The target is a WGR domain-containing protein from Chromatiaceae, or possibly one domain of it.

Target sequence: MYSWIQTEKSLYYQAHLIKDLFGDWTLVSSWGSIDARRGRVRTTGVSSYEAGLERIKAIDRRRRQHGYQCVQGLSTSPTGEKRR

Starting antibody Fv, with heavy (H:) and light (L:) chains each numbered sequentially: VH: QVQLQQPGAELVKPGASVKLSCKASGYTFTSYFYHWVKQRPGRGLEWIGRINPSDGDTKYNEKFKSKATLTVDKPSSTAYMQLSSLTSEDSAVYYCARFDTSYYPAFDYWGQGTTLTVSS VL: QAVVTQESALTTSPGETVTLTCRSSTGNRFLLLAANWVQEKPDHLFTGLIGGASNRIPGVPARFSGSLIGDKAALTITGAQTEDEAIYFCALLYRLYWVFGGGTKLTVL

Computed backbone of the complex, before any changes:
């Protein structure tokens, strides 16, 4: 499970890779307001686990460009260490 | 060394205003958001609001919108909170906290708080 | 308005593992994604421990870990030490506001 949050807008984005009953990899994405019980969901087939991970890296880049931070699933650098 | 410096105490009269300071040092002031928190005994912590020092943008808890005004002074690397129309309900410890969103949302460094006493 | 609920007090001993929990009154798990844990020691000494539910803030001892378990955010201290005696607050993001729990007083005997 990979999770992103945008604290200035109270938005979430989640993605996870699942293997279906036929052995095919599927990327399940969901997003919405953290204050709502429901969001939107999209399911996309991927050719392999590695292809799914590349899609997740692309999601991470795009979410960060929109002010999201990854809170689950990807390694993050420590905050406040250096940036002067 | 990251520090947020606050005066230890302020004593004020009912009906007056006070401006509480939070002086940042040891890092780039404009790279972080500054949040303000009220602590009363037995009442826990209440979030007041936050300011983005780079553009002055503010968000407030609705409870404090008419009470608190957040500002910054970039040259002195200082965040301010002005409290107006003081009453005994405003007697509390007030903290500033640095908030980082570079990697994940975090309240990482806190000031030691200012004890505000509104005379009884 | 959401209420954030924590245990009022817990007691542990040096070397033991203890878990503190934090939940919203709405039961909405998405509010936990931004969860923060903050330690208060005497006299008004606040230190950030965990941000974004599970991410340990730089300089925080490795014995502190954050996680999400069902509808709760959890702070686990693995091998508690006497200096861990403190009040622990969680904060959740609700409707663009931060809401703090009432704090858990941890006693280490």
């Amino acid at each position: 499970m990979y999770s992103w949050i945008q604290t200035e807008k109270s938005l979430y984005y989640q993605a996870h890779l699942i293997k279906d009953l036929f052995g095919d990899w599927t990327l399940v994405s969901s997003w919405g307001s953290i204050d709502a019980r429901r969001g939107r969901v999209r399911t996309t087939g991927v050719s392999s686990y590695e292809a799914g991970l590349e899609r997740i890296k692309a999601i991470d880049r795009r979410r960060r460009q929109h002010g999201y931070q990854c809170v689950q699933g990807l390694s993050t650098s420590p905050t406040g260490e250096k940036r002067r | 060394q990251v520090q947020l410096q606050q005066p230890g105490a302020e004593l004020v009269k009912p009906g007056a205003s006070v401006k509480l300071s939070c002086k940042a040092s040891g890092y780039t002031f404009t790279s972080y958001f500054y949040h303000w928190v009220k602590q009363r005994p037995g009442r826990g912590l209440e979030w007041i609001g936050r300011i983005n020092p780079s553009d002055g943008d503010t968000k407030y808890n609705e409870k404090f919108k008419s009470k608190a005004t957040l500002t910054v002074d970039k040259p002195s690397s200082t965040a301010y909170m002005q409290l107006s129309s003081l009453t005994s309900e405003d007697s509390a410890v007030y903290y500033c906290a640095r908030f980082d969103t570079s990697y994940y949302p975090a309240f990482d460094y806190w000031g030691q708080g200012t004890t505000l006493t509104v005379s009884s | 308005q959401a209420v954030v609920t924590q245990e009022s007090a817990l007691t542990t001993s040096p070397g033991e593992t203890v878990t503190l929990t934090c939940r919203s009154s709405t039961g909405n798990r998405f509010l936990l994604l931004a969860a923060n844990w903050v330690q208060e020691k005497p006299d008004h000494l606040f230190t950030g421990l965990i941000g974004g539910a599970s991410n340990r803030i730089p300089g925080v001892p490795a014995r502190f870990s954050g996680s999400l378990i069902g509808d709760k955010a959890a702070l686990t201290i693995t091998g508690a030490q006497t200096e861990d005696e403190a009040i622990y607050f969680c904060a959740l993001l609700y409707r663009l506001y931060w809401v703090f729990g009432g704090g858990t007083k941890l006693t280490v005997l």

All structures and outcomes here are computed predictions, and none has been confirmed by experiment.

## Trial 1: CDR-L1 and L2

Suppose we claim that L:Asn28Tyr + L:Gly52Asp makes a better binder than the starting design. Agree or disagree? Disagree: it is predicted to bind far worse. L:Asn28 hydrogen-bonds to the backbone of target Ile34, and L:Gly52 grazes Val71. The variant has no reliable modelled pose, though one possibility is that aspartate fits poorly where glycine sat.

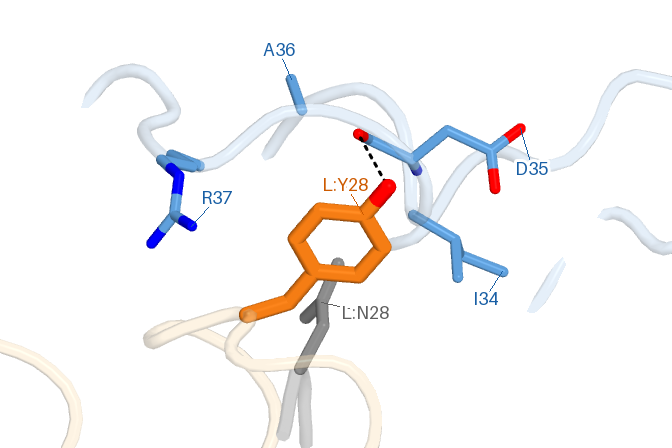
L:Asn28Tyr near target Ile34 to Arg37, with the old side chain gray, the new one orange and target residues blue. Each close-up shows one of several predicted models, with close polar atoms joined by dashes; a bond that most other predictions lack is treated as absent in the text.

## Trial 2: CDR-H1 and L1

Would one expect H:Gly26Trp + L:Gly27Tyr to bind less well than the running best? Yes, weaker binding is predicted. L:Gly27 brushes target Arg37, while neither H:Gly26 nor the new aromatics keep a steady contact. Nearby, L:Arg95 trades its backbone hydrogen bond to target Asp35 for a salt bridge, but these shifts don't clearly explain the decline.

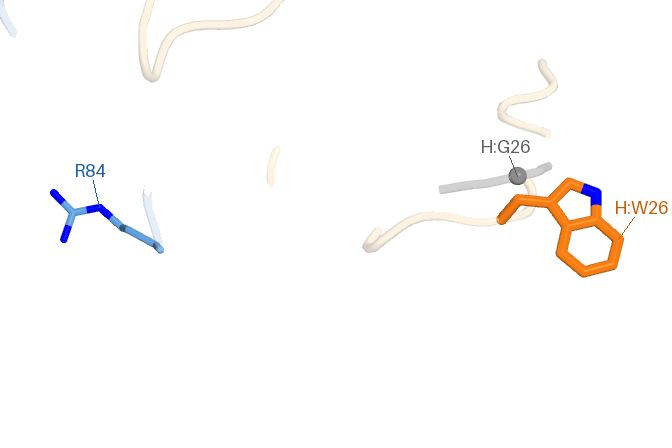
H:Gly26Trp with target Arg84.

## Trial 3: CDR-H3 and L3

Should I prioritize H:Tyr103Gly + L:Leu93Phe? No, predicted binding falls sharply. H:Tyr103 rests against target Pro78, and L:Leu93 nestles among Thr7, Ser10 and Ile34. The variant cannot be placed with confidence. Phenylalanine may be too bulky for that spot, though the mutations aren't tested separately.

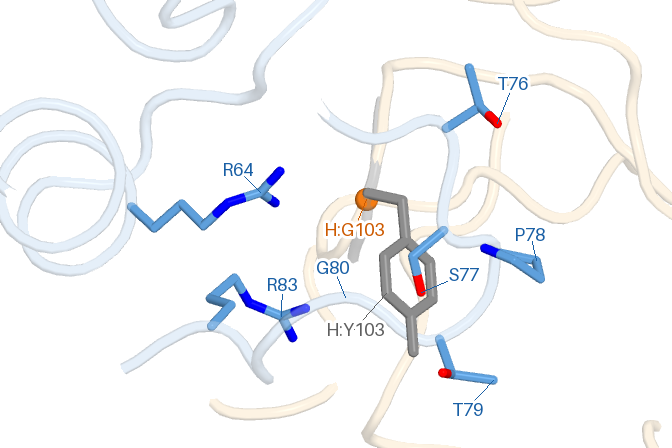
H:Tyr103Gly near target Thr76, Ser77 and Pro78.

## Trial 4: CDR-H3 and L1

Would H:Asp100Gln + L:Asn28Phe count as affinity maturation? No, predicted affinity stays about flat. Neither residue at H:100 holds a steady contact. L:Phe28 gives up the hydrogen bond to target Ile34 and lies against Asp35, Ala36 and Arg37, perhaps an even trade. An aromatic can fit here, which points suspicion in trial 1 toward L:Gly52Asp.

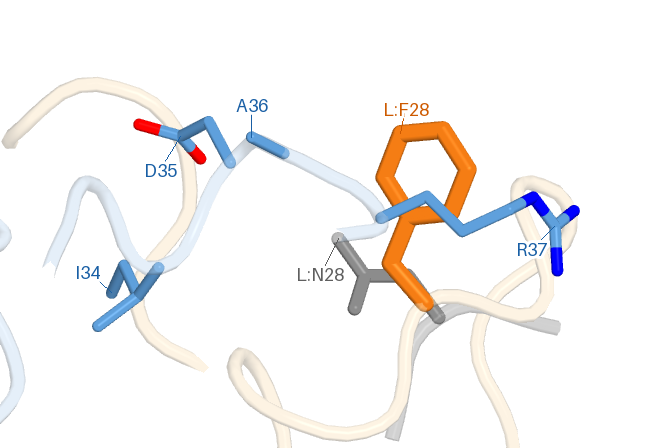
L:Asn28Phe beside target Ile34, Asp35, Ala36 and Arg37.

## Trial 5: CDR-H1 and L1

If I order H:Ser31Tyr + L:Ala34Ile, will it bind better or worse than the running best? Much worse, by prediction. H:Ser31 has no stable contact, while L:Ala34 just reaches target Ile5 and Thr7. No convincing pose emerges, possibly because branched isoleucine needs more room than alanine.

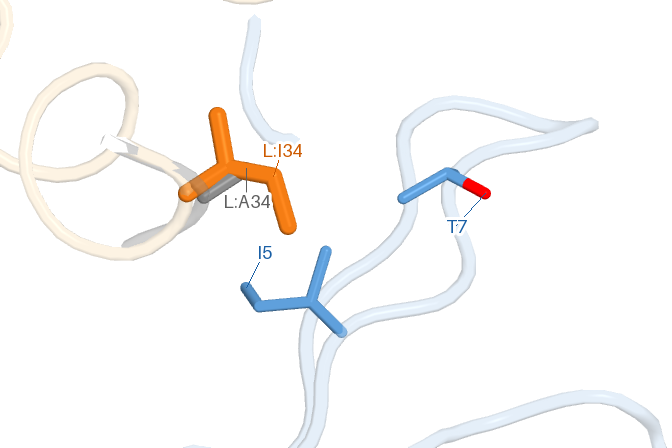
L:Ala34Ile near target Ile5 and Thr7.

## Trial 6: CDR-H2 and L1

Does H:Arg50Lys + L:Leu33Met enhance affinity? No, predicted affinity is diminished. H:Lys50 keeps the salt bridge to target Glu8, but H:Lys59 loses both its salt bridge and its hydrogen bond to that residue. L:Leu33 sits on target Val71, whereas methionine meets Ile5, Tyr12 and Gln14. Either rearrangement could be costly.

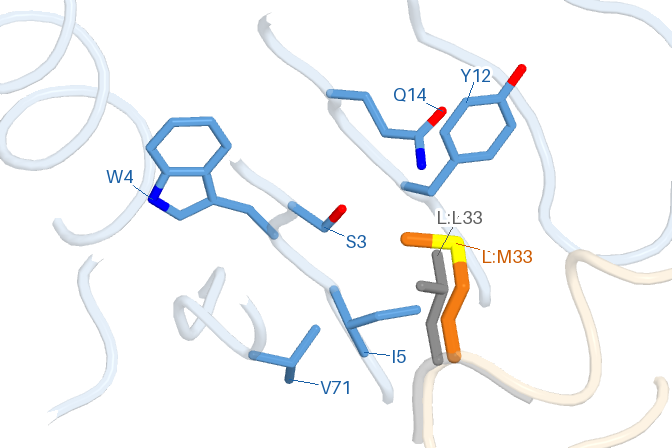
L:Leu33Met among target Ile5, Tyr12, Gln14 and Val71.

## Trial 7: CDR-L1 and L2

Is it fair to claim that L:Thr26Val + L:Pro58Ala beats the running best? No, predicted binding is about equal. The backbone hydrogen bond from L:26 to target Arg37 disappears, and L:Ala58 only skims Pro78, where proline packed. H:Ser102 gains a backbone hydrogen bond to target Arg64, so the lost contacts may be minor or offset.

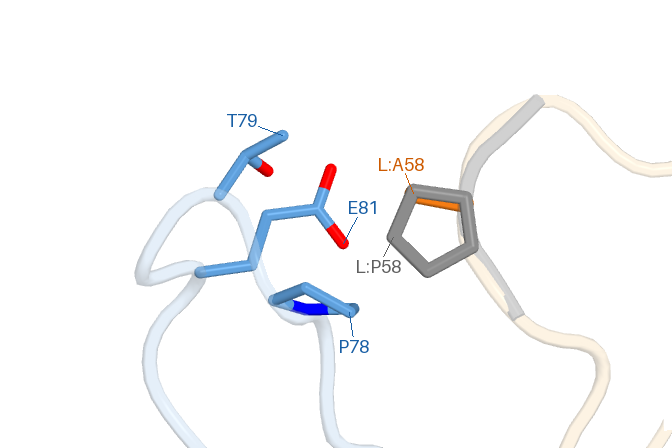
L:Pro58Ala near target Pro78, Thr79 and Glu81.

## Trial 8: CDR-L1 and L3

Should we anticipate weaker binding from L:Leu33Phe + L:Tyr94Trp? Yes, the prediction is weaker. Like methionine, L:Phe33 leaves target Val71 for Ile5, Tyr12 and Gln14, and L:Asn55 loses its hydrogen bond to the Val71 backbone. Both aromatics at L:94 merely graze target Asp35. The larger ring at L:33 may nudge CDR-L2 out of position.

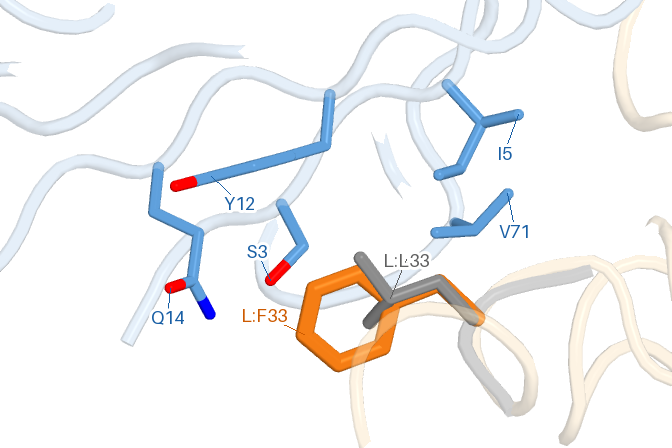
L:Leu33Phe among target Ile5, Tyr12, Gln14 and Val71.

## Trial 9: CDR-L1 and L2

Does L:Gly27Asp + L:Gly52Leu deserve priority? No, predicted binding drops steeply, with no trustworthy pose. These glycines lightly touch target Arg37 and Val71, respectively. Every pairing that replaces either has fared worse, suggesting that these sites need glycine's small size or backbone freedom.

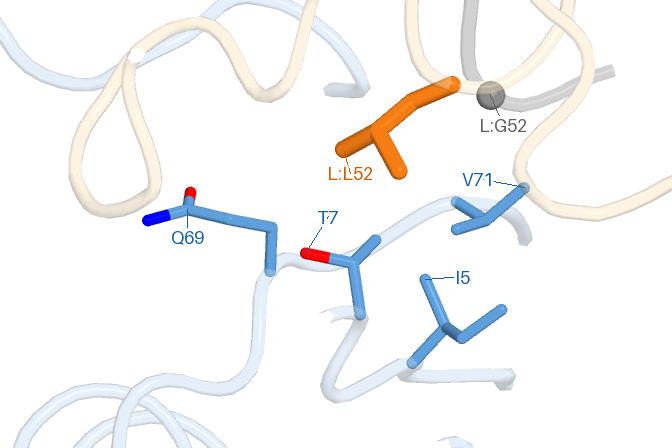
L:Gly52Leu near target Ile5, Thr7, Gln69 and Val71.

## Trial 10: CDR-H3 and L3

Is H:Tyr103Ala + L:Tyr94Ile an affinity-maturing change? Yes, predicted affinity improves, and this becomes the running best. H:Ala103 retains the contact with target Pro78 and adds Ser77, while L:Ile94 grazes Asp35 as tyrosine did. L:Asn28 gains a hydrogen bond to the Asp35 backbone. Shedding two bulky rings may let the loops settle closer.

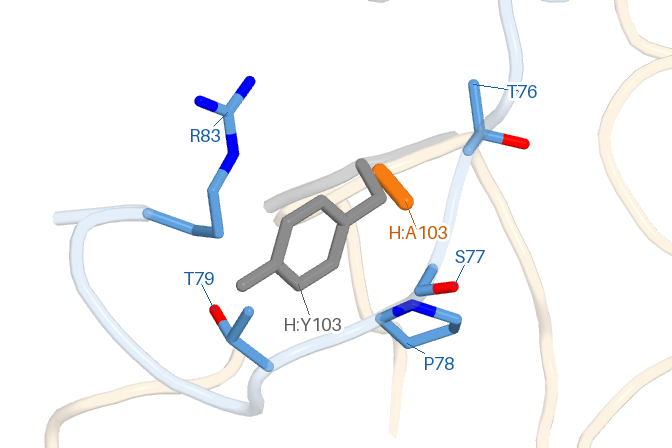
H:Tyr103Ala beside target Thr76, Ser77 and Pro78.

## Trial 11: CDR-L1 and L3

I'm considering ordering L:Leu31Thr + L:Leu93Val: is it better or worse than the new running best? Worse, as modelled binding drops. L:Leu31 packs against target Ile34 and Asp35, which threonine hardly reaches. L:Val93 keeps leucine's contacts with target Thr7 and Ile34. Thinner hydrophobic cover over Ile34 is a plausible cause, despite new contacts elsewhere.

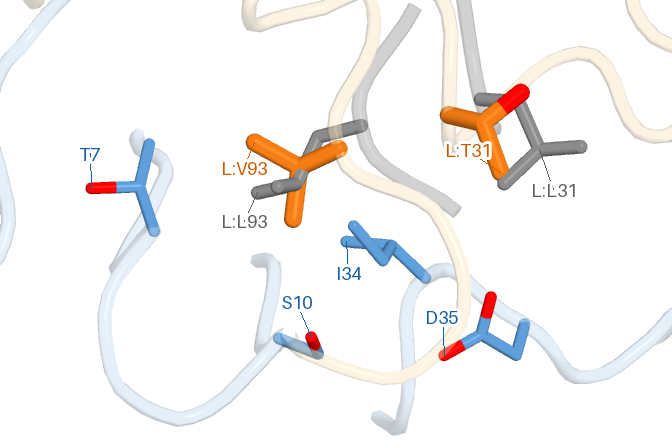
L:Leu31Thr and L:Leu93Val with target Thr7, Ser10, Ile34 and Asp35.

## Trial 12: CDR-H1 and H2

Does H:Thr30Asn + H:Ser54Gly show enhanced affinity? No, predicted affinity is comparable. Neither position steadily engages the target before or after, which probably explains why so little changes.

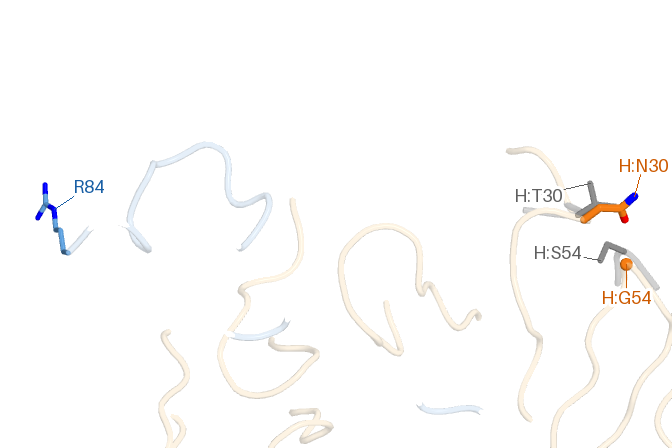
H:Thr30Asn and H:Ser54Gly with target Arg84.

## Trial 13: CDR-H1 and L1

Someone claims H:Tyr32Arg + L:Leu33Gln is a better binder. Do we agree? No, it is predicted to be much worse. H:32 makes no lasting contact either way. In the running best, L:Leu33 lies against target Tyr12 and Val71. Glutamine keeps Tyr12, reaches Ile5 and hydrogen-bonds to Gln14, but leaves Val71. A polar amide may suit this largely hydrophobic patch poorly.

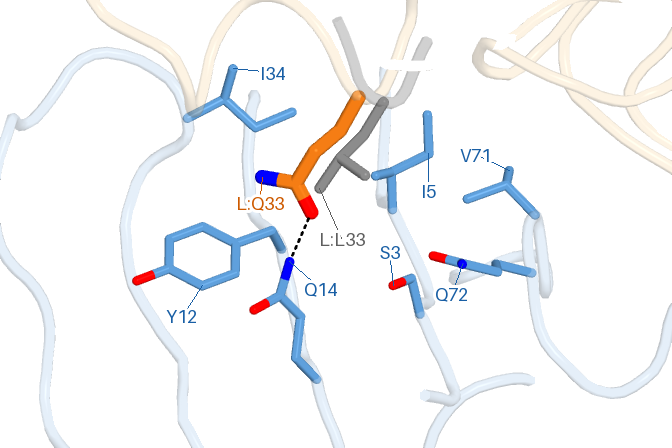
L:Leu33Gln among target Ile5, Tyr12, Gln14 and Val71.

## Trial 14: CDR-H3 and L2

Would one expect H:Asp100Ile + L:Asn55Asp to lose ground? Yes, far weaker binding is predicted. H:Asp100 only brushes target Arg83, and isoleucine gains a backbone hydrogen bond to Gln69. But L:Asn55's hydrogen bonds to target Thr76 and the Val71 backbone both vanish. Aspartate lacks asparagine's side-chain hydrogen-bond donor, a likely reason.

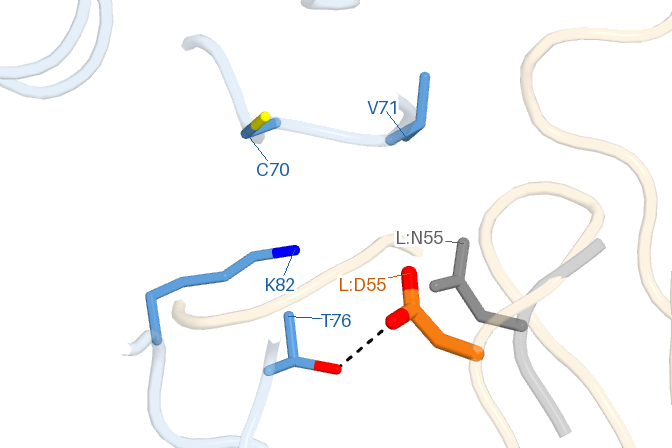
L:Asn55Asp near target Cys70, Val71, Thr76 and Lys82.

## Trial 15: Two neighbours in CDR-L1

Should L:Phe30Pro + L:Leu31Ala be among the first binders I make? No, predicted binding falls a long way. L:Phe30 spans target Tyr12, Ile34 and Arg37, and proline drops Arg37. L:Ala31 loses leucine's hold on target Asp35 and scarcely meets Ile34. As in trial 11, the area around Ile34 seems to want substantial hydrophobic side chains.

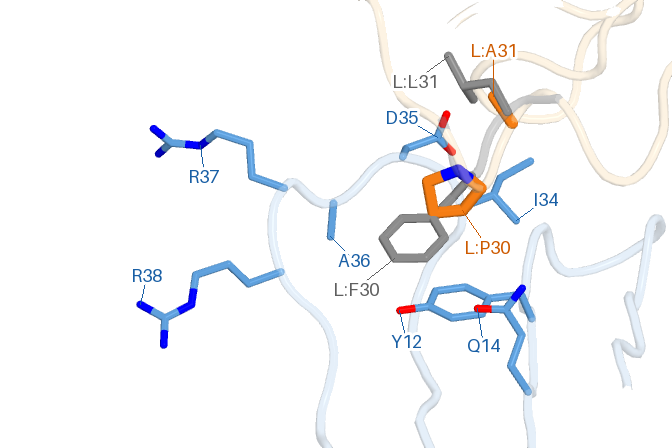
L:Phe30Pro and L:Leu31Ala with target Tyr12, Ile34, Asp35 and Arg37.

## Trial 16: CDR-L1 and L2

Does L:Leu33Gln + L:Ser54Glu mature affinity? No, predicted affinity erodes badly. L:Gln33 again hydrogen-bonds to target Gln14 and meets Ile5, this time leaving both Tyr12 and Val71. L:54 trades a glancing contact with target Val71 for one with Gln72. A second large decline with L:Gln33 strengthens the case for leucine.

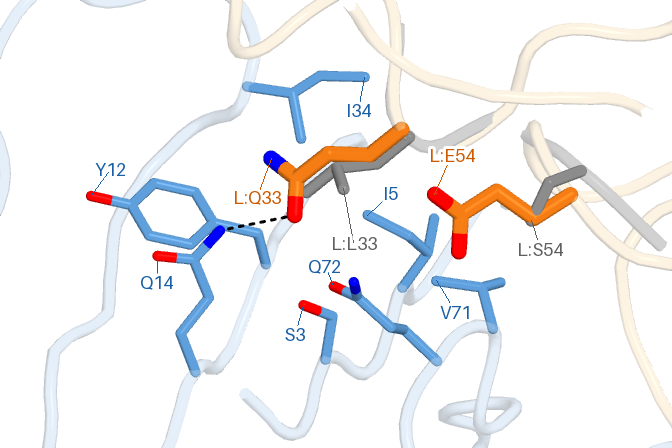
L:Leu33Gln and L:Ser54Glu with target Tyr12, Gln14, Val71 and Gln72.

## Trial 17: Two neighbours in CDR-H3

If I order H:Ser102Arg + H:Ala103Gly, do I get a better or worse binder? Better, according to the prediction, and both mutations carry forward. H:102 swaps packing against target Arg83 for light contacts with Arg64, Gln69 and Pro78. H:Gly103 leaves target Ser77 and Pro78 and hydrogen-bonds through its backbone to Gln69. H:Asp100 gains a similar bond, and H:Pro105 shifts from Thr7 onto Gln69.

Glycine's flexibility may help the loop wrap around Gln69. Its success here also suggests that L:Leu93Phe was the problem in trial 3.

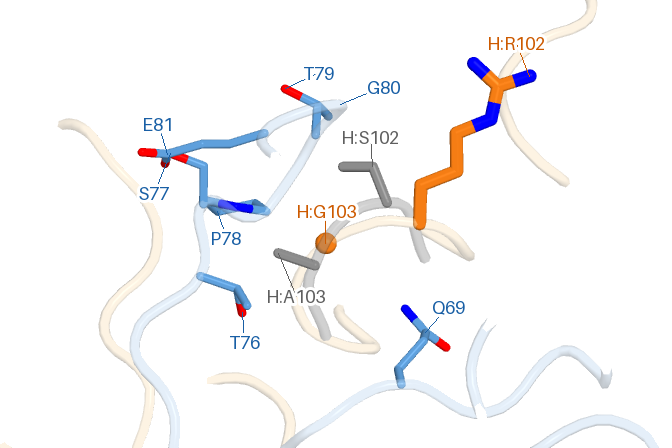
H:Ser102Arg and H:Ala103Gly near target Gln69, Ser77 and Pro78.

## Trial 18: CDR-H3 and L3

Does H:Tyr104Lys + L:Leu96Gly show enhanced affinity over the running best? Yes, predicted affinity rises, and both are kept. H:Tyr104 packs against target Thr76 and hydrogen-bonds to its backbone, while lysine bonds to the Cys70 backbone instead. L:Gly96 gives up leucine's packing on target Lys9 and Ser10 and its backbone bond to Ser10. H:Lys59 also loses its salt bridge to Glu8. Anchoring CDR-H3 beside Gln69 may outweigh these losses, but the contacts alone don't settle it.

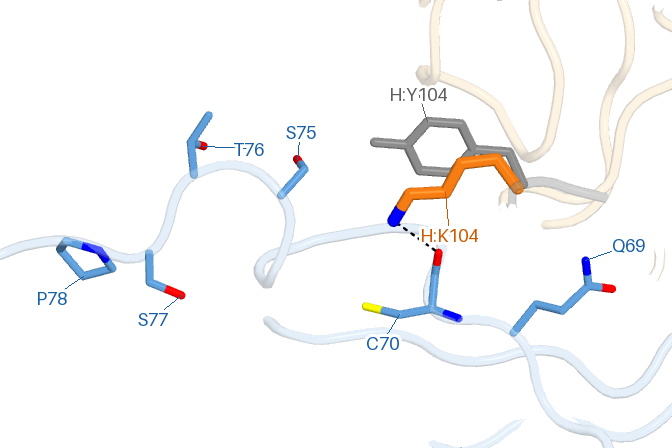
H:Tyr104Lys near target Gln69, Cys70 and Thr76.

## What this target wants

The best design overall comes from trial 18 and carries H:Ser102Arg + H:Tyr103Gly + H:Tyr104Lys + L:Tyr94Ile + L:Leu96Gly. It is predicted to bind far better than the start, with a confidently modelled interface.

Final sequence: VH: QVQLQQPGAELVKPGASVKLSCKASGYTFTSYFYHWVKQRPGRGLEWIGRINPSDGDTKYNEKFKSKATLTVDKPSSTAYMQLSSLTSEDSAVYYCARFDTRGKPAFDYWGQGTTLTVSS VL: QAVVTQESALTTSPGETVTLTCRSSTGNRFLLLAANWVQEKPDHLFTGLIGGASNRIPGVPARFSGSLIGDKAALTITGAQTEDEAIYFCALLIRGYWVFGGGTKLTVL

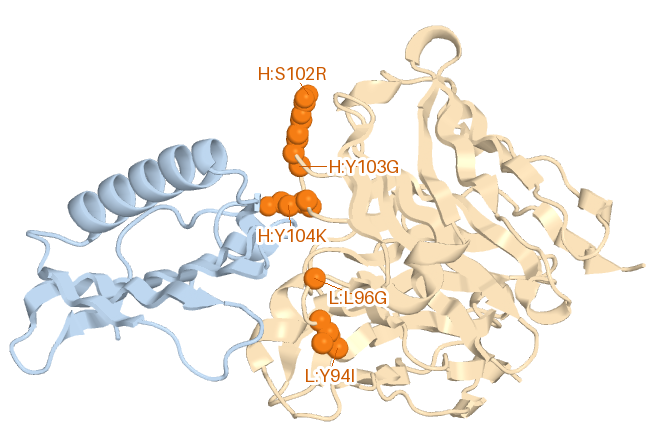
The final complex, with the target pale blue, the binder pale orange and side chains that differ from the start as orange spheres.

The predictions favor hydrophobic cover over target Ile5, Thr7, Tyr12 and Ile34, supplied by L:Phe30 and leucines at L:31, L:33 and L:93. They also favor a small residue at H:103, in a CDR-H3 that bonds to target Gln69 through the backbones of H:100, H:101 and H:103, while H:Pro105 rests on Ile5, Gln69 and Val71.

Hydrogen-bond donors suit the target's exposed backbone: H:Lys104 at Cys70, L:Asn55 at Val71 and L:Asn28 along Ile34 to Ala36, though phenylalanine is tolerated at L:28. Target Glu8 pairs with the positive charge of H:Arg50 and packs against H:Phe33.

Since every mutation came with a partner, individual preferences remain inferences. With that caveat, the predictions argue against replacing L:Gly27, L:Gly52 or L:Leu33, enlarging L:Ala34 or L:Leu93, trimming L:Phe30 or L:Leu31, and putting aspartate at L:55.